Engineer: The target is the UPF0102 protein Mb2922c from Mycobacterium bovis: MTTLKTMTRVQLGAMGEALAVDYLTSMGLRILNRNWRCRYGELDVIACDAATRTVVFVEVKTRTGDGYGGLAHAVTERKVRRLRRLAGLWLADQEERWAAVRIDVIGVRVGPKNSGRTPELTHLQGIG

The starting design is a 66-residue minibinder: SIPITIPDLLRVEKKFKAKAKRDAKRKIKATGSKKKIKQIKKDYRLELKLLKELVQDAINQVKANQ

The two are predicted to dock like this:
């Protein structure tokens, strides 16, 4: 049985991803896949920039607060290495070839517990 | 960083409401139990209530900082 706290976290994460996808689309990227899974993990959003033939693997982090560690700790070397491995697995499944590969992180801060801060989106491009 | 706008929040809310409705319909179709159907509908209404509260709280934060 799902608790109210669990439902809120799941909905918050899904809302953050939808906001990130809307943002990526507004920037001219085309969404190729969402929530791609393999035995080793999952990739949140996979998009492409057709003009540069760049595939972009986007990790989305949704938060209501900013405690110590906040968005600055969303990007670790271990996380980047994991994302690179998963990106490689996704690319191996594709017939299309890309001129460049990029890994991005989008942080979405929403909700009433933001200590009066406006909901905002932060896009960290090329973290890996 | 960029601010998330009220139209952004409303657009996302609409998408989630539609998804929640489709999910509830699918779950109801997959069961023959009236008791389970009643629970699915209750969960759906709660999901909509929580969604509305989350979106409204975010809208209030946007307005408070304008």
């Amino acid at each position: 049985m799902t608790t109210l706290k669990t439902m809120t976290r799941v909905q918050l994460g899904a809302m953050g991803e939808a906001l990130a996808v809307d943002y990526l689309t507004s920037m001219g990227l085309r969404i190729l896949n969402r929530n791609w899974r393999c035995r080793y993990g999952e990739l949140d959003v996979i998009a492409c920039d057709a003009a540069t033939r760049t595939v972009v693997f986007v990790e989305v982090k949704t938060r209501t607060g900013d405690g110590y560690g906040g968005l600055a700790h969303a990007v670790t070397e271990r996380k980047v290495r994991r994302l690179r491995r998963l990106a490689g697995l996704w690319l191996a499944d594709q017939e299309e070839r890309w001129a460049a590969v990029r890994i991005d992180v989008i942080g979405v801060r929403v909700g009433p517990k933001n200590s009066g801060r406006t909901p905002e989106l932060t896009h960290l491009q090329g973290i890996g | 960083s960029i601010p998330i706008t009220i139209p952004d929040l409303l657009r996302v809310e609409k998408k989630f409401k539609a998804k929640a409705k489709r999910d509830a319909k699918r779950k109801i179709k997959a069961t023959g139990s009236k008791k389970k159907i009643k629970q699915i509908k209750k969960d759906y209404r709660l999901e909509l209530k929580l969604l509305k509260e989350l979106v409204q709280d975010a809208i209030n934060q946007v307005k408070a900082n304008q």

Where do they meet?

Analyst: All structures and outcomes here are computed, not measured, and real binding may differ. The binder's opening loop runs along target residues Pro119 to Thr122. Its first helix lies against the target helix spanning Ala14 to Asp22, while its second reaches the target's Leu4, Met7, Gln11 and Met15 and the loop from Pro112 to Pro119.

Engineer: Each trial is compared with the best design so far, the parent. What does P3N do?

Analyst: It comes out behind in the prediction. Pro3, in the opening loop, only grazes target Thr118, Pro119 and Glu120, yet with asparagine the binder cannot be placed reliably. Proline's rigidity may hold its neighbors in position for backbone pairing.

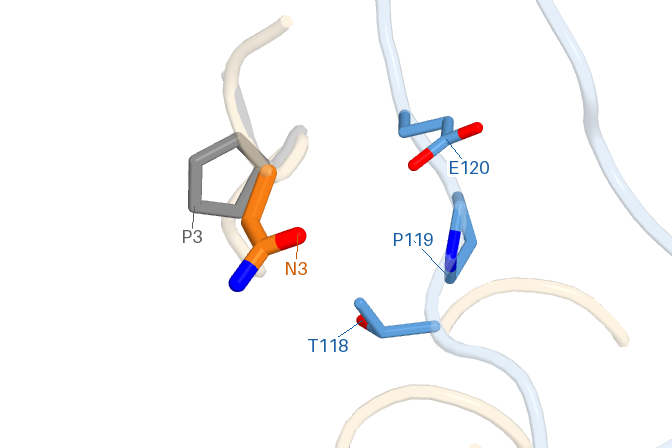
P3N near target Thr118, Pro119 and Glu120, with the old side chain gray, the new one orange and target residues blue. Throughout, dashed lines are the polar contacts of just the one model drawn; a bond that most other predictions lack is treated as absent in the text.

Engineer: And L50S, in the second helix?

Analyst: It is strongly favored by the calculation and becomes the parent. Leucine rests against target Leu4 and Met7, whereas serine hydrogen-bonds to Thr8 and Gln11. Binder Leu54 also gains contact with target Gln11 and Leu12, suggesting that a small polar residue lets the helix settle more snugly.

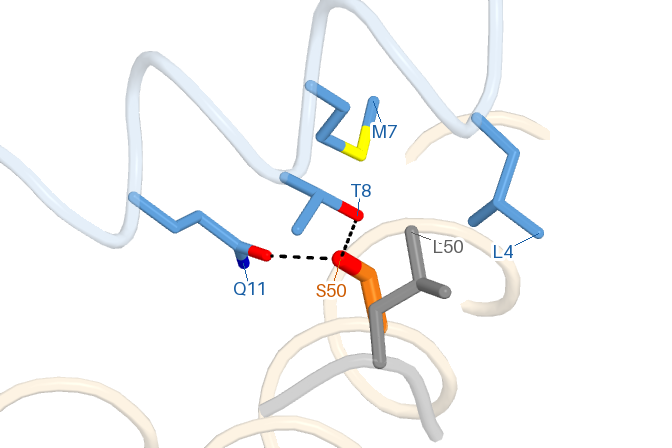
L50S with target Leu4, Met7, Thr8 and Gln11.

Engineer: What about L54Y, a turn further along?

Analyst: It is predicted to impair binding severely. Leucine nestles against target Thr8, Gln11 and Leu12. Tyrosine instead touches Met7, Leu12, Met15 and Val110, hydrogen-bonding to the Val110 backbone. Binder Ser1, Val12 and Leu46 all lose contacts, so the large ring may push the binder out of position.

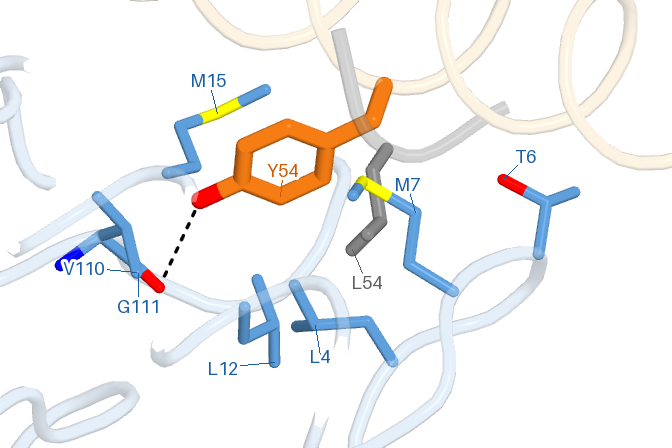
L54Y with target Met7, Leu12, Met15 and Val110.

Engineer: How does I4P fare in the opening loop?

Analyst: It falls far behind in the prediction, with no dependable placement. Ile4 lies against target Leu19, Pro119 and Glu120 and makes a backbone hydrogen bond with Pro119. Proline lacks an amide hydrogen, so it probably disrupts that pairing as well as the packing.

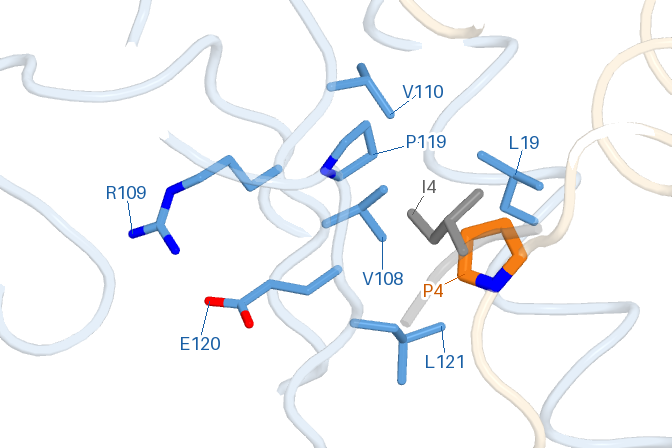
I4P laid onto the parent's pose, near target Leu19, Pro119 and Glu120.

Engineer: And L46H together with Q61K, both in the second helix?

Analyst: The pair is disfavored by the calculation. Leu46 covers target Leu4 and Met7, while histidine only brushes Met7. Lys61 trades glutamine's contacts with target Lys113 and Pro119 for hydrogen bonds to Asn114 and the Gly111 backbone, and binder Asn65 loses its bond to target Thr118. Neither substitution can be blamed alone.

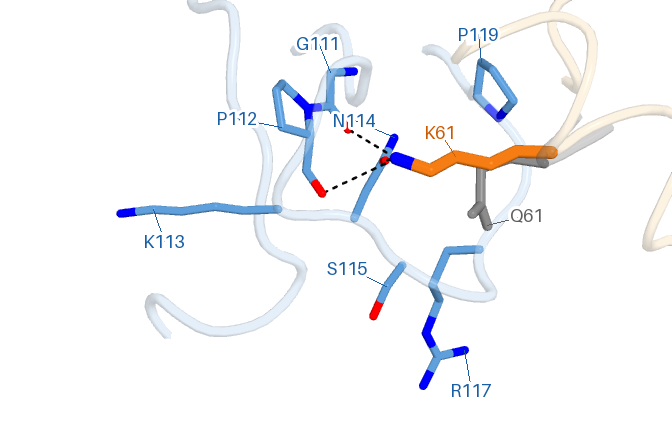
Q61K with target Gly111, Lys113, Asn114 and Pro119.

Engineer: What happens with E47D, in the same helix?

Analyst: It is expected to reduce affinity sharply. The backbone hydrogen bond to target Gln11 survives, but glutamate's contact with Met7 goes. Binder Ser50 also loses its bond to Gln11, and Gln61 leaves target Pro119. Aspartate may be too short to keep the helix seated.

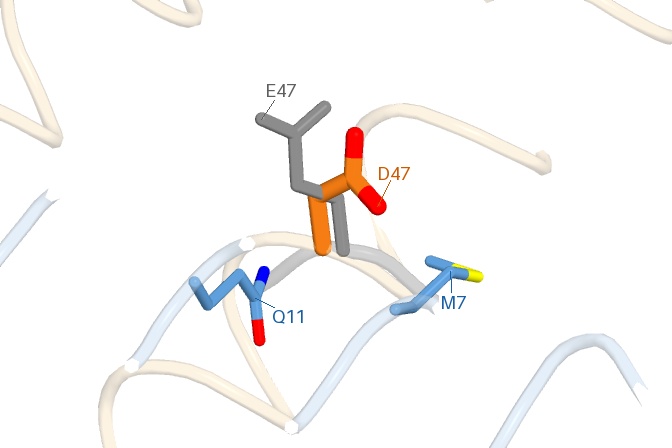
E47D with target Met7 and Gln11.

Engineer: And E47N?

Analyst: It comes out behind in the prediction too, though less severely. Asparagine keeps the contact with target Met7 and the backbone bond to Gln11, and adds a further bond to Gln11. Binder Asn65 trades its bond to target Thr118 for contact with Arg117. Asparagine is about aspartate's size, so a short side chain may be better tolerated here when neutral.

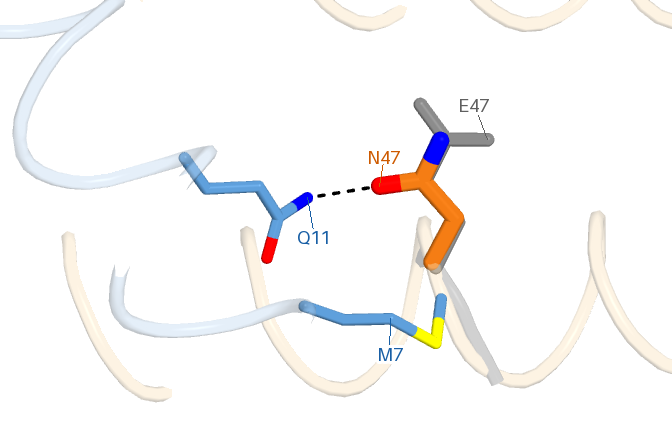
E47N with target Met7 and Gln11.

Engineer: What does D43A do, a turn earlier?

Analyst: The prediction is essentially unchanged, so the parent stays. Asp43 only skims target Met7, and alanine has no lasting contact, which suggests a peripheral position.

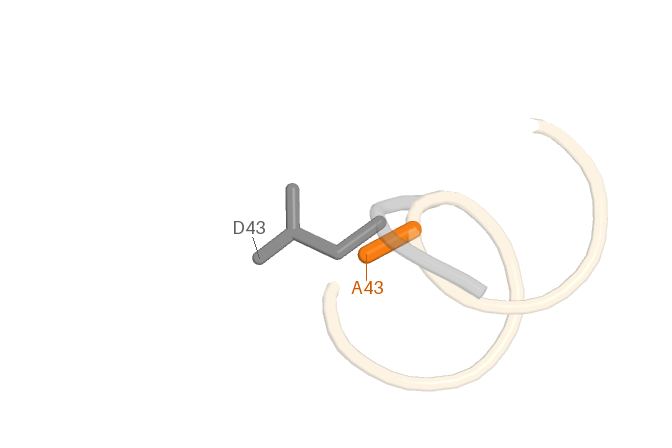
D43A, with no target residue close enough to draw.

Engineer: How about D8N, in the first helix?

Analyst: It is predicted to destabilize the complex. Aspartate lightly touches target Leu19, while asparagine hydrogen-bonds to Asp22. However, binder Lys15 loses its salt bridge to Asp22, and Val12 its contact with target Met15. An added hydrogen bond need not be a net gain.

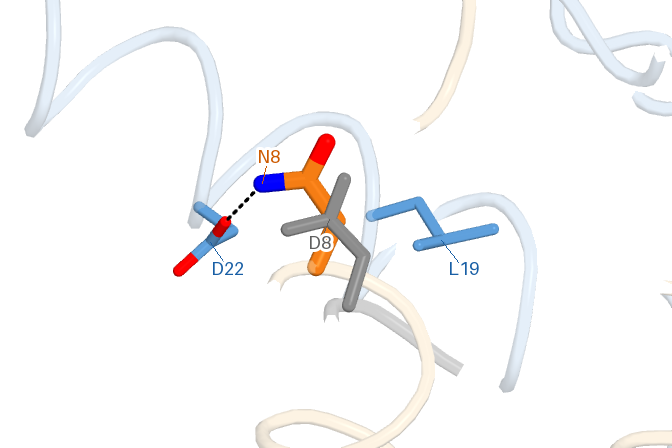
D8N with target Leu19 and Asp22.

Engineer: And I4A combined with V62W?

Analyst: The calculation strongly disfavors the pair and finds no reliable bound arrangement. In the parent, Ile4 and the second helix's Val62 both contact target Pro119. Alanine may leave a hollow and tryptophan may crowd the site, but this trial cannot separate their effects.

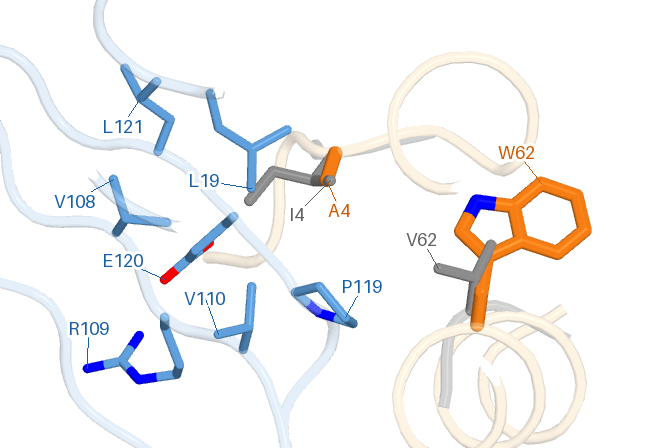
I4A and V62W laid onto the parent's pose, near target Leu19, Pro119 and Leu121.

Engineer: What about L46M?

Analyst: It comes out level in the prediction and is not kept. Methionine retains leucine's contact with target Met7, though not Leu4, so another nonpolar side chain seems adequate.

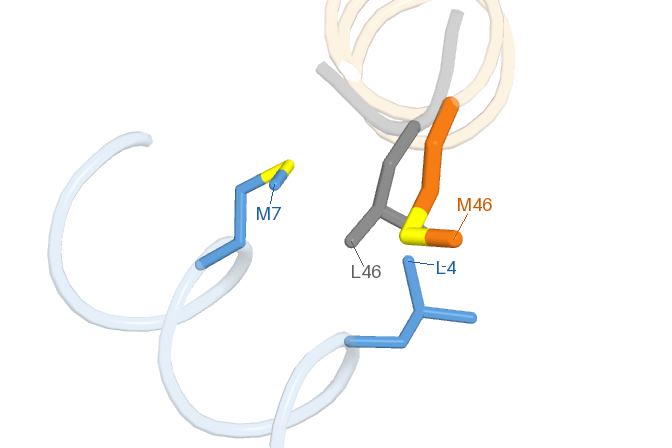
L46M with target Leu4 and Met7.

Engineer: And Q61S?

Analyst: Predicted binding is about the same, and the parent stands. Serine still touches target Pro119 but gives up Lys113, a contact that appears dispensable.

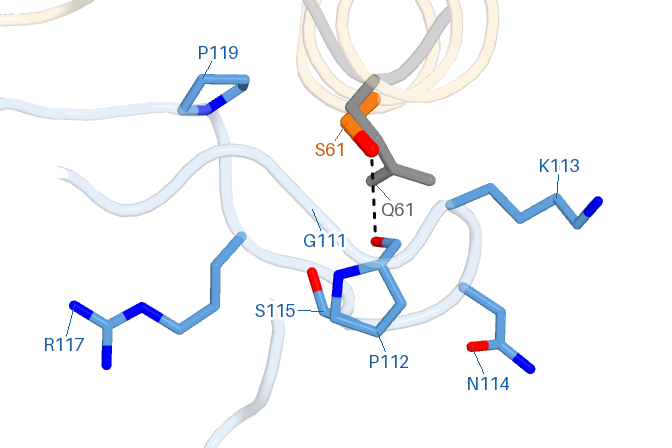
Q61S with the target loop, including Lys113 and Pro119.

Engineer: How does V62L compare?

Analyst: It is expected to reduce affinity. Leucine keeps valine's contact with target Pro119 and adds Thr118, but binder Gln61 loses Pro119 and Leu46 loses target Met7. The extra bulk may nudge the whole helix.

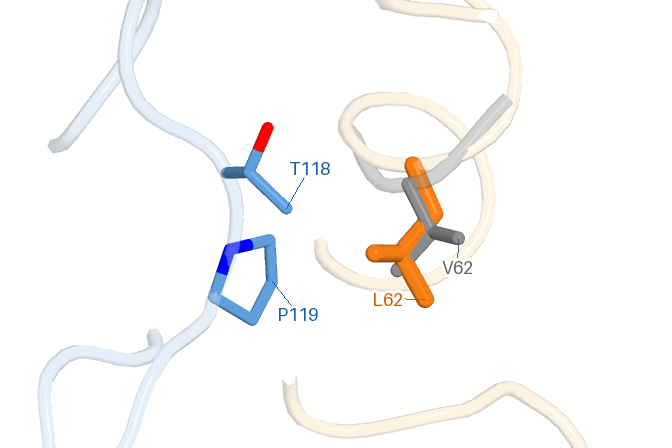
V62L with target Thr118 and Pro119.

Engineer: What about D8A with D57T?

Analyst: The pair is predicted to improve binding and joins L50S in the parent. Ala8 only grazes target Leu19 and Asp22. In the second helix, Thr57 rests on target Pro112, where aspartate meets Lys113. Binder Leu9 gains contact with target Leu19, and Gln61 bonds to the target's Gly111 backbone. Neither substitution earns the credit alone. The Lys15 and Val12 contacts lost with D8N vanish here too, so those losses alone seem not to explain that trial.

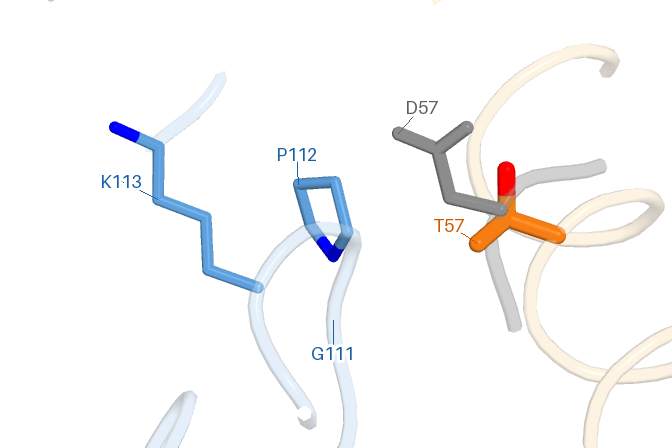
D57T with target Gly111, Pro112 and Lys113.

Engineer: And F16M, in the first helix?

Analyst: It comes out ahead in the prediction and is carried forward. Both side chains lie against target Ala14, Met15 and Ala18, so the local contacts do not explain the gain, though flexible methionine may fit more easily than a rigid ring. Binder Glu47 and Ser50 lose their hydrogen bonds to target Gln11, while Glu47 gains packing against Met7 and Gln11, and Ser50 bonds to the target's Thr8 backbone.

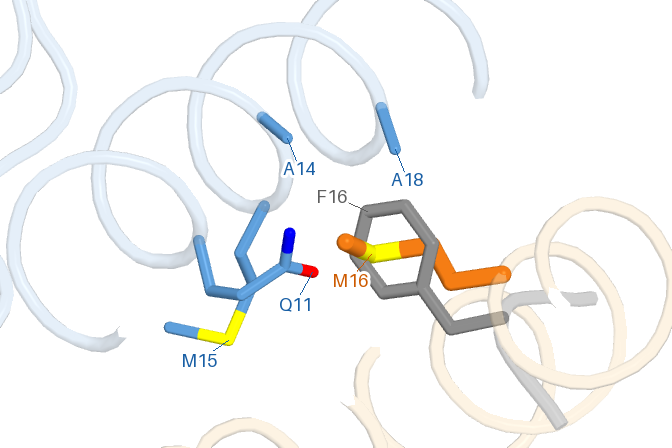
F16M with target Gln11, Ala14, Met15 and Ala18.

Engineer: What does K63L do, near the end of the second helix?

Analyst: The calculation shows no clear preference, so lysine stays. Neither side chain makes lasting contact with the target.

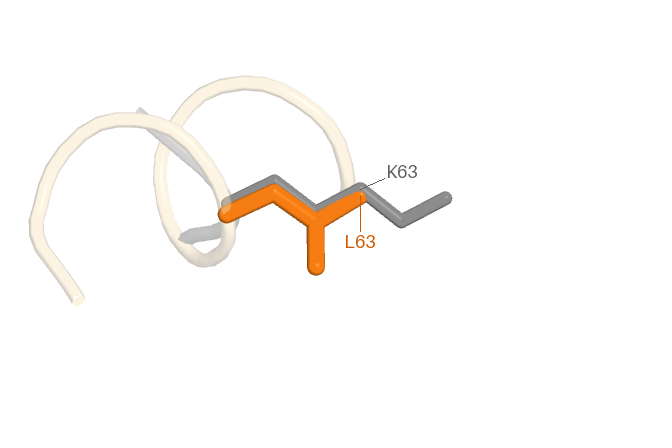
K63L, with no target residue close enough to draw.

Engineer: Which design is best overall?

Analyst: The one carrying D8A, F16M, L50S and D57T, which is far ahead of the start in the prediction and has a confidently modelled interface: SIPITIPALLRVEKKMKAKAKRDAKRKIKATGSKKKIKQIKKDYRLELKSLKELVQTAINQVKANQ

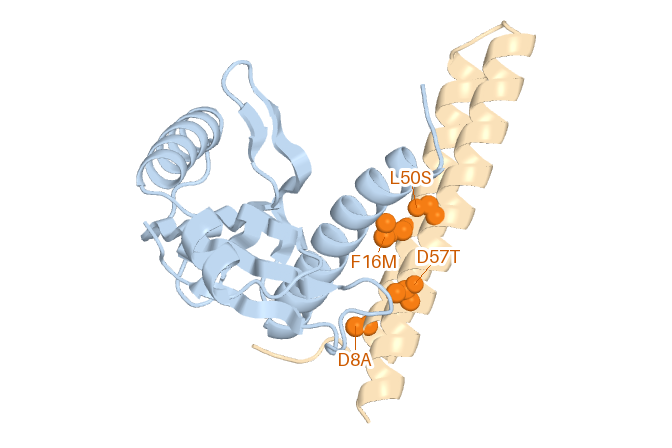
The whole final complex, with the target pale blue, the binder pale orange and side chains that differ from the start as orange spheres.

Engineer: So what does this target want from a binder?

Analyst: The predictions favor an opening loop in which Ile2 and Ile4 pair with the backbone of target Leu121 and Pro119, with Pro3 between them. On the first helix, nonpolar Leu9, Val12 and Met16 cover the target's Ala14 to Leu19 patch, with methionine preferred to phenylalanine, while Arg11 forms a salt bridge with target Asp22.

On the second helix, the clearest gain comes from small, polar Ser50 beside target Thr8 and Gln11. Around it, the predictions favor leucine or methionine at 46, glutamate at 47 and leucine at 54. Compact Val62 suits target Pro119, and Asn65 bonds to target Thr118. Ala8 and Thr57 are favored as a pair over the aspartates, while binder positions 43 and 63 appear tolerant and 61 accepts serine.

The predictions argue against proline at 4, asparagine at 3 or 8, shorter side chains at 47, and extra bulk at 54 or 62, even when the substitution brings new contacts of its own.